The target is an AtuA-like ferredoxin-fold domain-containing protein from bacteria.

Target sequence: MSQGSTRKTLASIAHGRSGDKGNHANVAILGYSQDAFDWLIGFLSKEKVEDYFKPLGVTQVERYLAPNVRGLNFVLKDVLAGGSSASLRSDSQGKTLAAALLLMPLPPDCPARLFFKG

Starting nanobody, numbered sequentially along its chain: QVQLVESGGGLVQAGGSLRLSCAASGFTDDSYSMAWFRRAPGKEREFVAAIVIILQLTFYTDSVKGRFTISRDHAKNTVSLQMNSLRPEDTAVYYCAAGAKNSIKPEKYDYWGQGTRVTVSA

Predicted starting complex, target first:
């Protein structure tokens, strides 16, 4: 639980990767531990991710679980309204969608045990 | 009232650089996106680049990717477009725009500047 000058983010308990498929993007969040993954199932709902990415024009988010890799996979629908802006989802000069999601602040009540691998 | 003012346009030789700025006022927080569009003679406005401020995400049309950089100076409430390796095809009036959501479609943006002209000579 952060008490200092910096707030913990999803990056403290997970890593991620993202890519695209037409007008949609995929963002995978993978817990560093089983405990982190289990907690994220309850915290990181498709609705929370949808709200977080609303400024991108997302129309719908679907969530899929991949328990064998401790992963939550999000499909972000219509992130680039109008389609052919595939270059908008990732570029060498900008942050990826996974990196952006990993910046989401953790709530103050996030269990301290998630930051330790035990 | 939201107002957007562009500056930094001018004449430059091919291969050169320019930096455009868009001063934004009247926004109450960082929950908006800013974009640059351009209009070449005889053409419609086309998307160039955007920044989704609160997410710290940047987006570029393919023809400028790797040459142009959009960035934000939080302290000055400005968004800039650094344009490197300019080509004659980049000649256009450049407009900054702002809206609640990121889009490549100009009709999705609520606020527009008056434009700044960029001319790239061969």
């Amino acid at each position: 639980m952060s008490q200092g000058s910096t707030r913990k983010t999803l990056a403290s308990i997970a890593h991620g990767r993202s890519g695209d498929k037409g007008n949609h993007a995929n963002v995978a969040i993978l817990g560093y531990s089983q405990d982190a993954f289990d907690w994220l199932i309850g915290f990181l709902s498709k609705e929370k991710v949808e709200d977080y990415f609303k400024p991108l024009g997302v129309t719908q988010v679907e969530r899929y679980l991949a328990p064998n890799v401790r992963g939550l996979n999000f499909v972000l629908k219509d992130v680039l309204a109008g389609g052919s802006s595939a270059s908008l989802r990732s570029d060498s000069q900008g942050k990826t969608l996974a990196a952006a999601l990993l910046l989401m602040p953790l709530p103050p009540d996030c269990p301290a045990r998630l930051f330790f691998k035990g | 009232q939201v107002q957007l003012v562009e500056s930094g346009g001018g004449l430059v030789q091919a291969g050169g650089s320019l930096r455009l700025s868009c001063a934004a006022s009247g926004f109450t927080d960082d929950s908006y996106s800013m974009a640059w569009f351009r209009r070449a003679p005889g053409k419609e406005r086309e998307f160039v680049a955007a920044i989704v401020i609160i997410l710290q995400l940047t987006f570029y049309t393919d023809s400028v990717k790797g040459r142009f950089t959009i960035s934000r100076d939080h302290a000055k409430n400005t968004v800039s477009l650094q344009m490197n390796s300019l080509r004659p095809e980049d000649t256009a009036v450049y407009y900054c725009a702002a809206g609640a959501k990121n889009s490549i479609k100009p009709e999705k943006y609520d606020y527009w500047g008056q434009g700044t002209r960029v001319t790239v000579s061969a």

All structures and binding effects here are computed, and would need experiments to confirm them.

## Step 1: Leu55

Would Leu55→Ile, in the binder's CDR2 loop, change predicted binding? Yes, it weakens it. Leu55 rests against the target's Tyr52, Phe53 and Leu56, but the isoleucine variant cannot be placed reliably, so its contacts are unknown. The starting design remains the template, the best design so far.

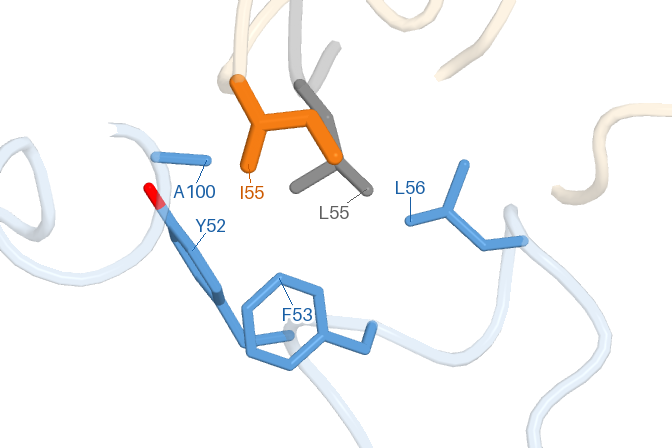
Leu55→Ile, with the old side chain in gray, the new one in orange, and target Tyr52, Phe53, Leu56 and Ala100 in blue. Here and below, any dashes link polar atoms that lie close in one sampled model; some don't hold up in repeat predictions, and the text doesn't count them.

## Step 2: Gln56

Does Gln56→Gly in CDR2 leave the target held more firmly? Yes, the predicted hold is firmer, and this variant becomes the template. Glutamine's hydrogen bond to target Lys95 disappears, while the backbone of binder Leu55 forms one instead, perhaps because glycine lets the loop adjust. Binder Phe47 moves from target Leu88 to Ala86, and binder Phe59 and Ile104 lose touch with target Arg89 and Leu88, respectively.

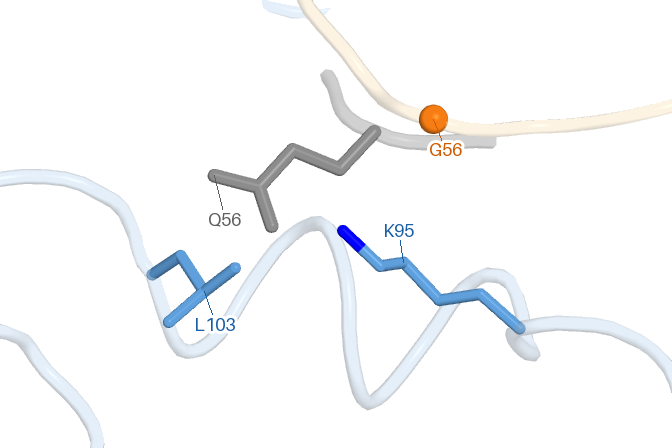
Gln56→Gly beside target Lys95 and Leu103.

## Step 3: Ser103

True or false: Ser103→Phe in CDR3 strengthens binding? False; predicted binding gets weaker. Serine only grazes target Ala81. A bulky ring may not fit there, though the variant has no dependable pose to confirm this.

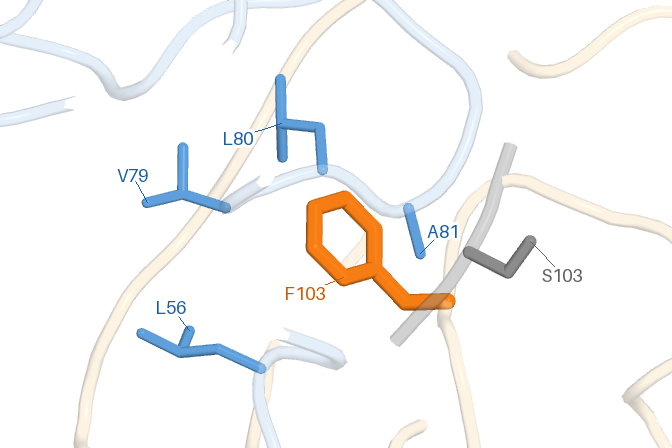
Ser103→Phe laid onto the earlier design's pose, near target Leu56, Val79, Leu80 and Ala81.

## Step 4: Ser33, Ile54 and Gly56

Do Ser33→Val in CDR1, with Ile54→Arg and Gly56→Gln in CDR2, reduce affinity? No, predicted affinity rises greatly, and all three enter the template.

Where Ile54 only brushes target Pro55, Arg54 lies against target Tyr52 and hydrogen-bonds to its backbone, a role suited to a long side chain tipped with donors. The restored Gln56 meets target Leu103, while position 33 stays at the fringe of target Pro55. As the pose shifts, binder Leu55 gains target Ala100, binder Leu55 and Leu57 release target Lys95, and binder Phe47 leaves target Ala86. This step alone cannot divide the credit.

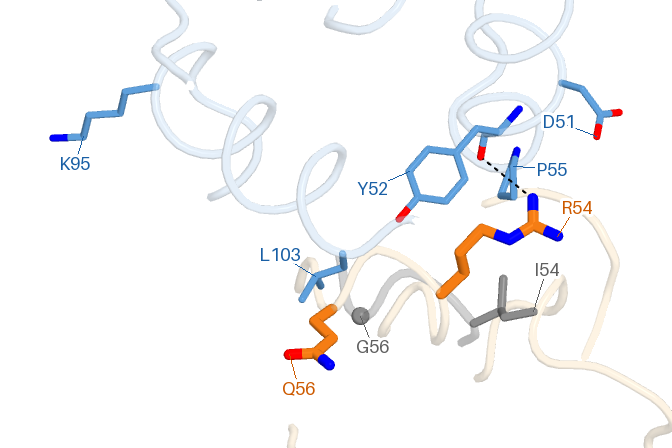
Ile54→Arg and Gly56→Gln with target Asp51, Tyr52, Pro55, Lys95 and Leu103.

## Step 5: Leu55

Is the Leu55→Phe variant predicted to be the better binder? No, it is predicted to be far worse. Like leucine, the ring touches target Tyr52, Phe53, Leu56 and Ala100, but the binder shifts and its Gln56 loses target Leu103. This hydrophobic patch may accept a larger group only at a cost to the surrounding fit.

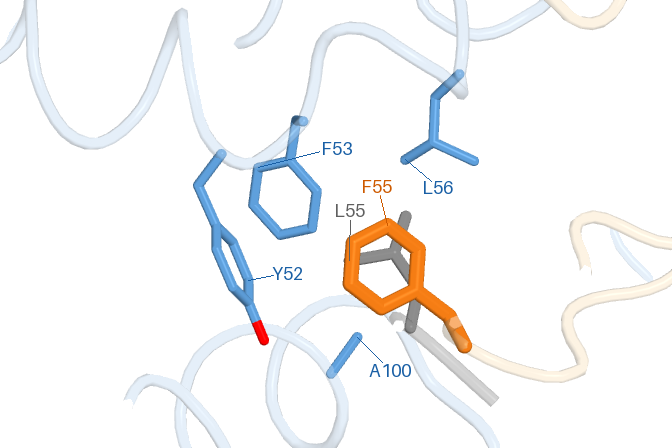
Leu55→Phe among target Tyr52, Phe53, Leu56 and Ala100.

## Step 6: Leu57, Thr58 and Ile104

Would Leu57→Tyr and Thr58→Arg in CDR2, with Ile104→Leu in CDR3, make the nanobody bind any differently? Yes, far more weakly in the prediction.

Tyr57 keeps leucine's contact with target Leu56, adds Leu88, Leu97 and Ala100, and hydrogen-bonds to the target backbone from Lys95 to Leu97. Arg58 and Leu104, replacing marginal residues, reach target Gln93 and Gly83. However, the pose moves, parting binder Leu55 from target Ala100 and binder Gln56 from target Leu103. New contacts need not make up for displaced ones.

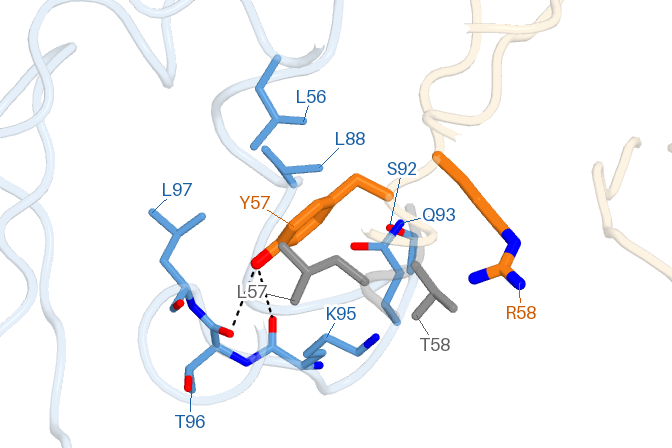
Leu57→Tyr and Thr58→Arg with target Leu56, Leu88, Gln93 and Lys95 to Leu97.

## Step 7: Ser31, Leu55 and Thr58

Is the target held more firmly after Ser31→Trp in CDR1, together with Leu55→Val and Thr58→Phe? No, the modelled hold is much looser. The shorter Val55 keeps target Tyr52 and Phe53 but loses Leu56 and Ala100, and binder Arg54 loses its hydrogen bond. Trp31, like serine, hardly reaches target Pro55. The backbone of Phe58 bonds to target Ser92, apparently without compensating.

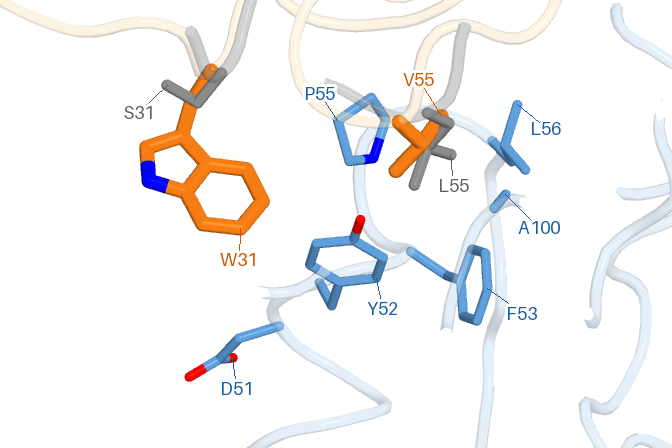
Leu55→Val and Ser31→Trp with target Tyr52, Phe53, Pro55, Leu56 and Ala100.

## Step 8: Phe59

True or false: Phe59→Leu in CDR2 strengthens binding? False; computed binding weakens. Phenylalanine spans target Leu56 and Leu88, whereas leucine reaches only Leu88. The broad ring seems useful for bridging these helical residues.

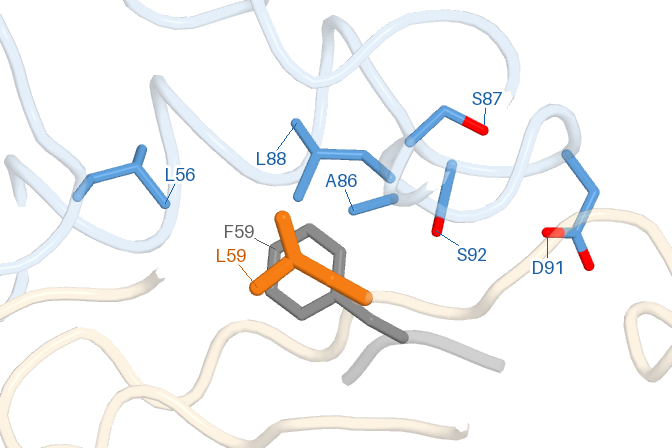
Phe59→Leu near target Leu56, Ala86, Ser87, Leu88, Asp91 and Ser92.

## Step 9: Leu55, Gln56 and Phe59

Do Leu55→Ile, Gln56→Arg and Phe59→Val reduce the binder's affinity? Yes, predicted affinity falls sharply. In the template, these positions cover the target's Tyr52 patch, Leu103, and Leu56 with Leu88. No trustworthy pose emerges for the variant, so contacts cannot explain the loss.

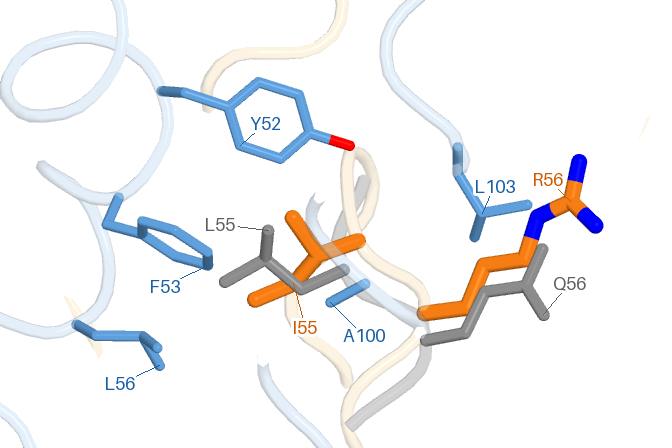
Leu55→Ile and Gln56→Arg with target Tyr52, Phe53, Leu56, Ala100 and Leu103.

## Step 10: Leu57

Is the Leu57→Asn variant expected to bind better? No, it is expected to bind far worse. Asparagine still touches target Leu56 and adds a hydrogen bond to target Ser90, while binder Gln56 slips off target Leu103. Burying a polar amide means stripping away its water, a cost the new bond may not repay.

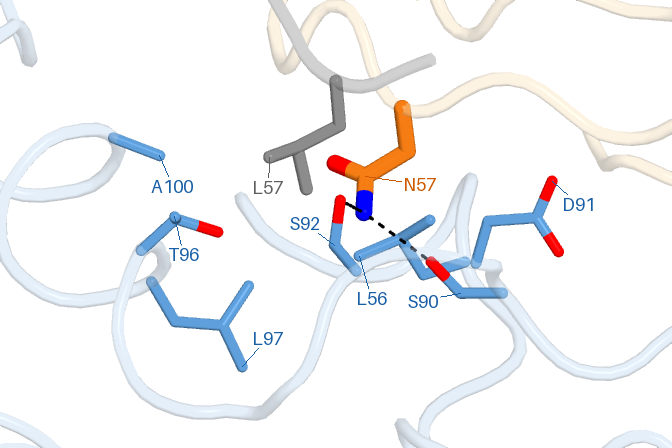
Leu57→Asn near target Leu56, Ser90, Thr96, Leu97 and Ala100.

## Step 11: Ile104

Would Ile104→Ser in CDR3 make any difference to binding? No, essentially none is predicted, and the template keeps isoleucine. Ile104 only skims target Ser84 and Ser87, and Ser104 makes a backbone-to-backbone hydrogen bond with target Ser84. This side chain appears to contribute little.

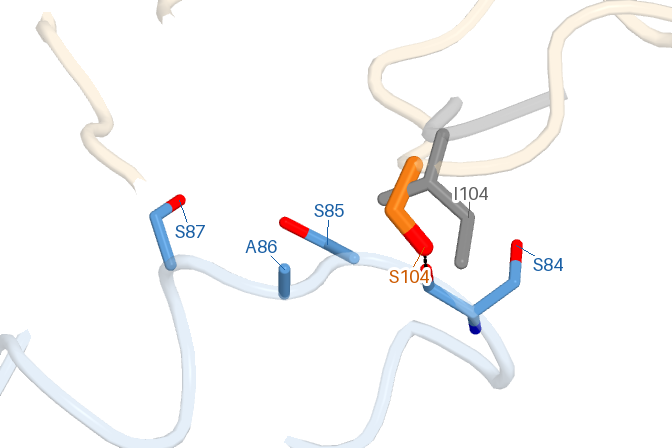
Ile104→Ser beside target Ser84, Ser85, Ala86 and Ser87.

## Step 12: Leu55

Does Leu55→Val alone give the binder a firmer grip than the template has? No, the predicted grip is much weaker. Valine retains target Tyr52 and Ala100 but gives up Phe53 and Leu56, and binder Gln56 loses target Leu103. Shorter and branched next to the backbone, valine probably fits this patch poorly.

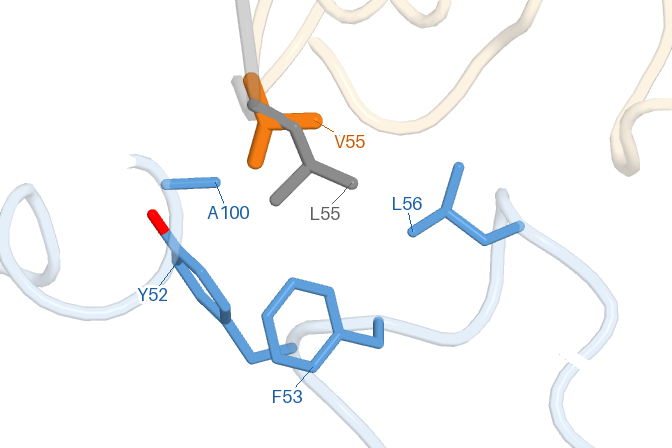
Leu55→Val among target Tyr52, Phe53, Leu56 and Ala100.

## Step 13: Arg54, Lys101 and Asn102

True or false: Arg54→Ile, with Lys101→Arg and Asn102→Phe in CDR3, strengthens binding? False; modelled binding gets weaker. Ile54 touches target Tyr52 but cannot supply arginine's hydrogen bond. Arg101 meets target Pro55 more fully than lysine does, and Phe102 keeps the backbone bond to that proline while adding target Gly82. The lost bond is a plausible cause, though it is not isolated here.

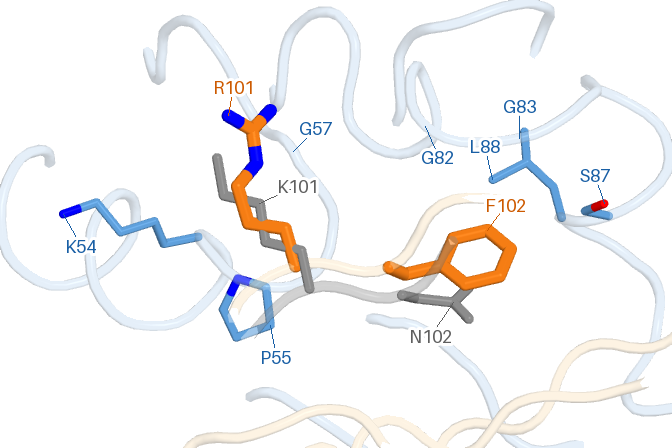
Asn102→Phe and Lys101→Arg with target Lys54, Pro55, Gly57, Gly82 and Gly83.

## Step 14: Leu55

Does Leu55→Ala reduce the binder's affinity? Yes, computed affinity decreases. Of leucine's target partners, alanine keeps only Tyr52, and binder Arg54 loses its hydrogen bond. The penalty is nevertheless milder than valine's, which the contacts do not explain; shape may matter as well as size.

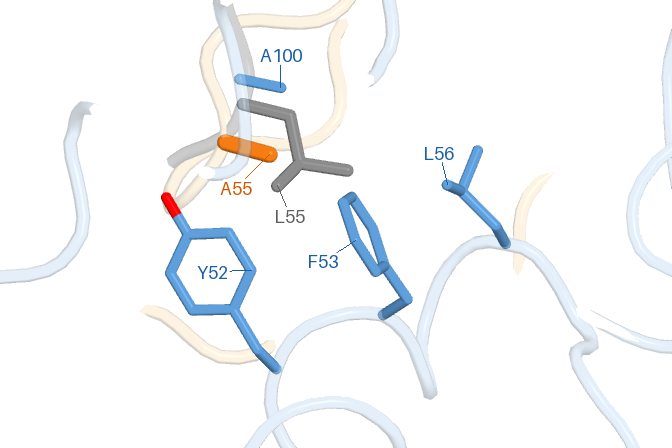
Leu55→Ala with target Tyr52, Phe53, Leu56 and Ala100.

## Step 15: Ser31

Is the Ser31→Asn variant predicted to be the better binder? No, it is predicted to be worse. Both CDR1 residues make only glancing contact with target Pro55, but binder Arg54 no longer bonds to the backbone of target Tyr52. The effect may therefore be indirect.

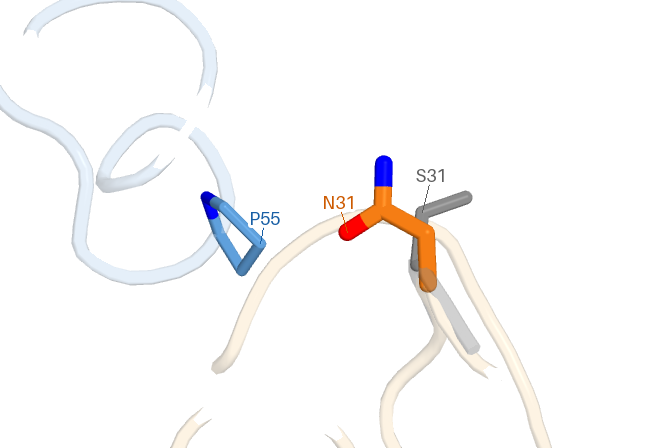
Ser31→Asn beside target Pro55.

## Step 16: Val52, Arg54 and Phe59

Would Val52→Leu, Arg54→Gln and Phe59→Ile, all in CDR2, alter binding? Yes, it is predicted to be far weaker. Leu52 adds target Leu56 to valine's contact with Pro55, but Gln54 scarcely reaches target Tyr52 and lacks the hydrogen bond. Ile59 keeps target Leu88 while losing Leu56, and binder Leu55 loses target Ala100. Several losses may be adding up.

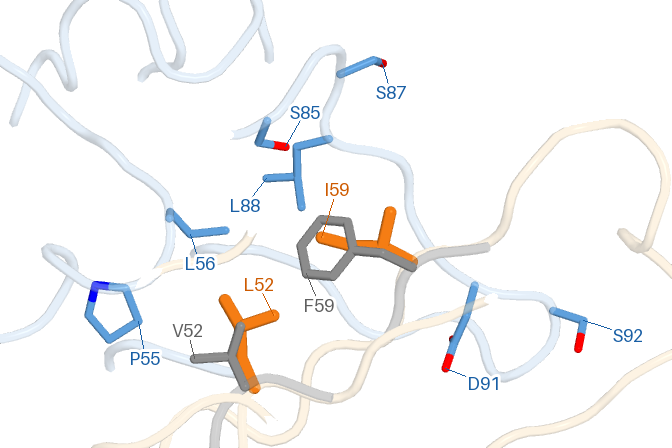
Phe59→Ile and Val52→Leu with target Pro55, Leu56, Ser87, Leu88 and Asp91.

## Step 17: Arg54

Is the target bound more firmly with the binder's Arg54→Ile alone? No, less firmly, according to the prediction. Contact with target Tyr52 survives, but the hydrogen bond to its backbone does not. This isolated reversal suggests that arginine supplies at least part of the gain in step 4.

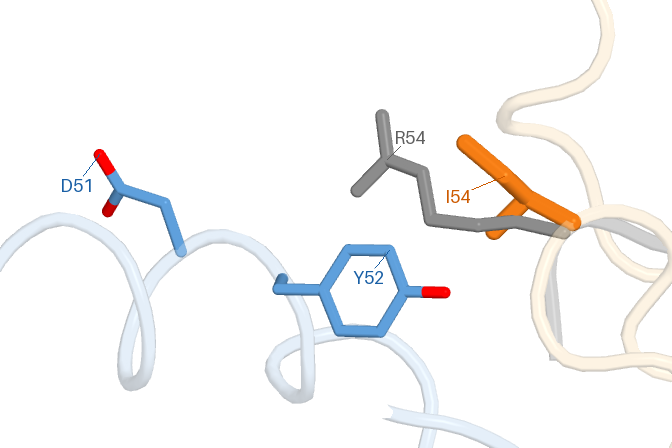
Arg54→Ile beside target Asp51 and Tyr52.

## Step 18: Leu55, Leu57 and Lys101

True or false: the binder replacements Leu55→Trp, Leu57→Asp and Lys101→Ile strengthen binding? False; predicted binding is much weaker. Trp55 keeps leucine's partners, but binder Gln56 loses target Leu103. Asp57 leaves target Leu56 and only brushes Ser92 and Lys95, while position 101 remains peripheral. Extra bulk and a charge beside a hydrophobic surface could both contribute.

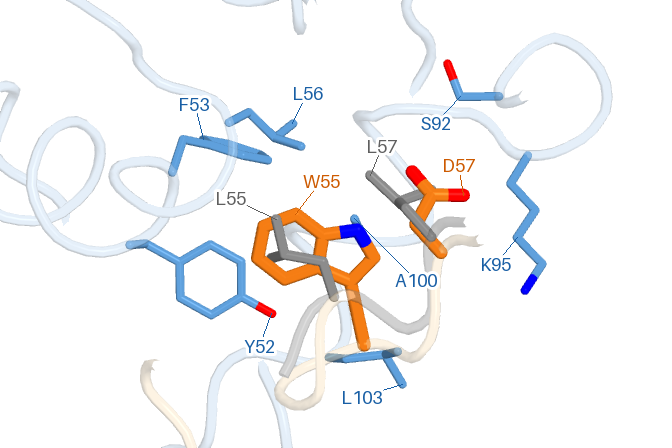
Leu55→Trp and Leu57→Asp with target Tyr52, Phe53, Leu56, Ser92, Lys95, Ala100 and Leu103.

## The resulting design

The best design overall is the template from step 4, predicted to bind far better than the start, with moderate confidence in its modelled interface. It carries Ser33→Val and Ile54→Arg, with position 56 back at glutamine.

Final sequence: QVQLVESGGGLVQAGGSLRLSCAASGFTDDSYVMAWFRRAPGKEREFVAAIVIRLQLTFYTDSVKGRFTISRDHAKNTVSLQMNSLRPEDTAVYYCAAGAKNSIKPEKYDYWGQGTRVTVSA

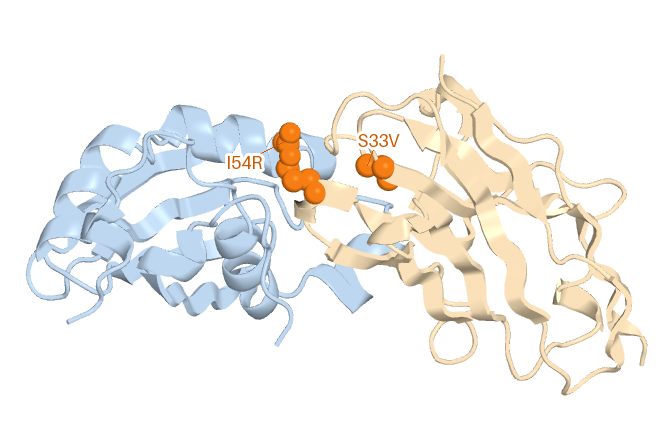
The whole final complex, with the target in pale blue, the binder in pale orange, and the side chains that differ from the start as orange spheres.

## What this target wants

The predictions favor a binder whose CDR2 lays well-fitted hydrophobic side chains on the target's helices. Leucine is preferred at binder position 55, against target Tyr52, Phe53, Leu56 and Ala100; isoleucine, valine, alanine and phenylalanine each fare worse. Binder Leu57 covers target Leu56, and the ring of binder Phe59 bridges target Leu56 and Leu88.

Around this core, the predictions favor arginine at binder position 54, hydrogen-bonded to the backbone of target Tyr52. Binder Val52 and the backbone of Asn102 hold target Pro55, and framework Tyr60 meets target Asp91, though none of these is tested alone. Binder Gln56 touches target Leu103, but glycine does better in the starting context, so that preference is unsettled. Binder position 104 tolerates serine.

The predictions argue against resizing binder Leu55, making position 57 polar, shrinking Phe59 or putting a large ring at 103. Even a peripheral replacement such as Ser31→Asn can carry a cost, and an added hydrogen bond is no assurance of better predicted binding when the hydrophobic fit suffers.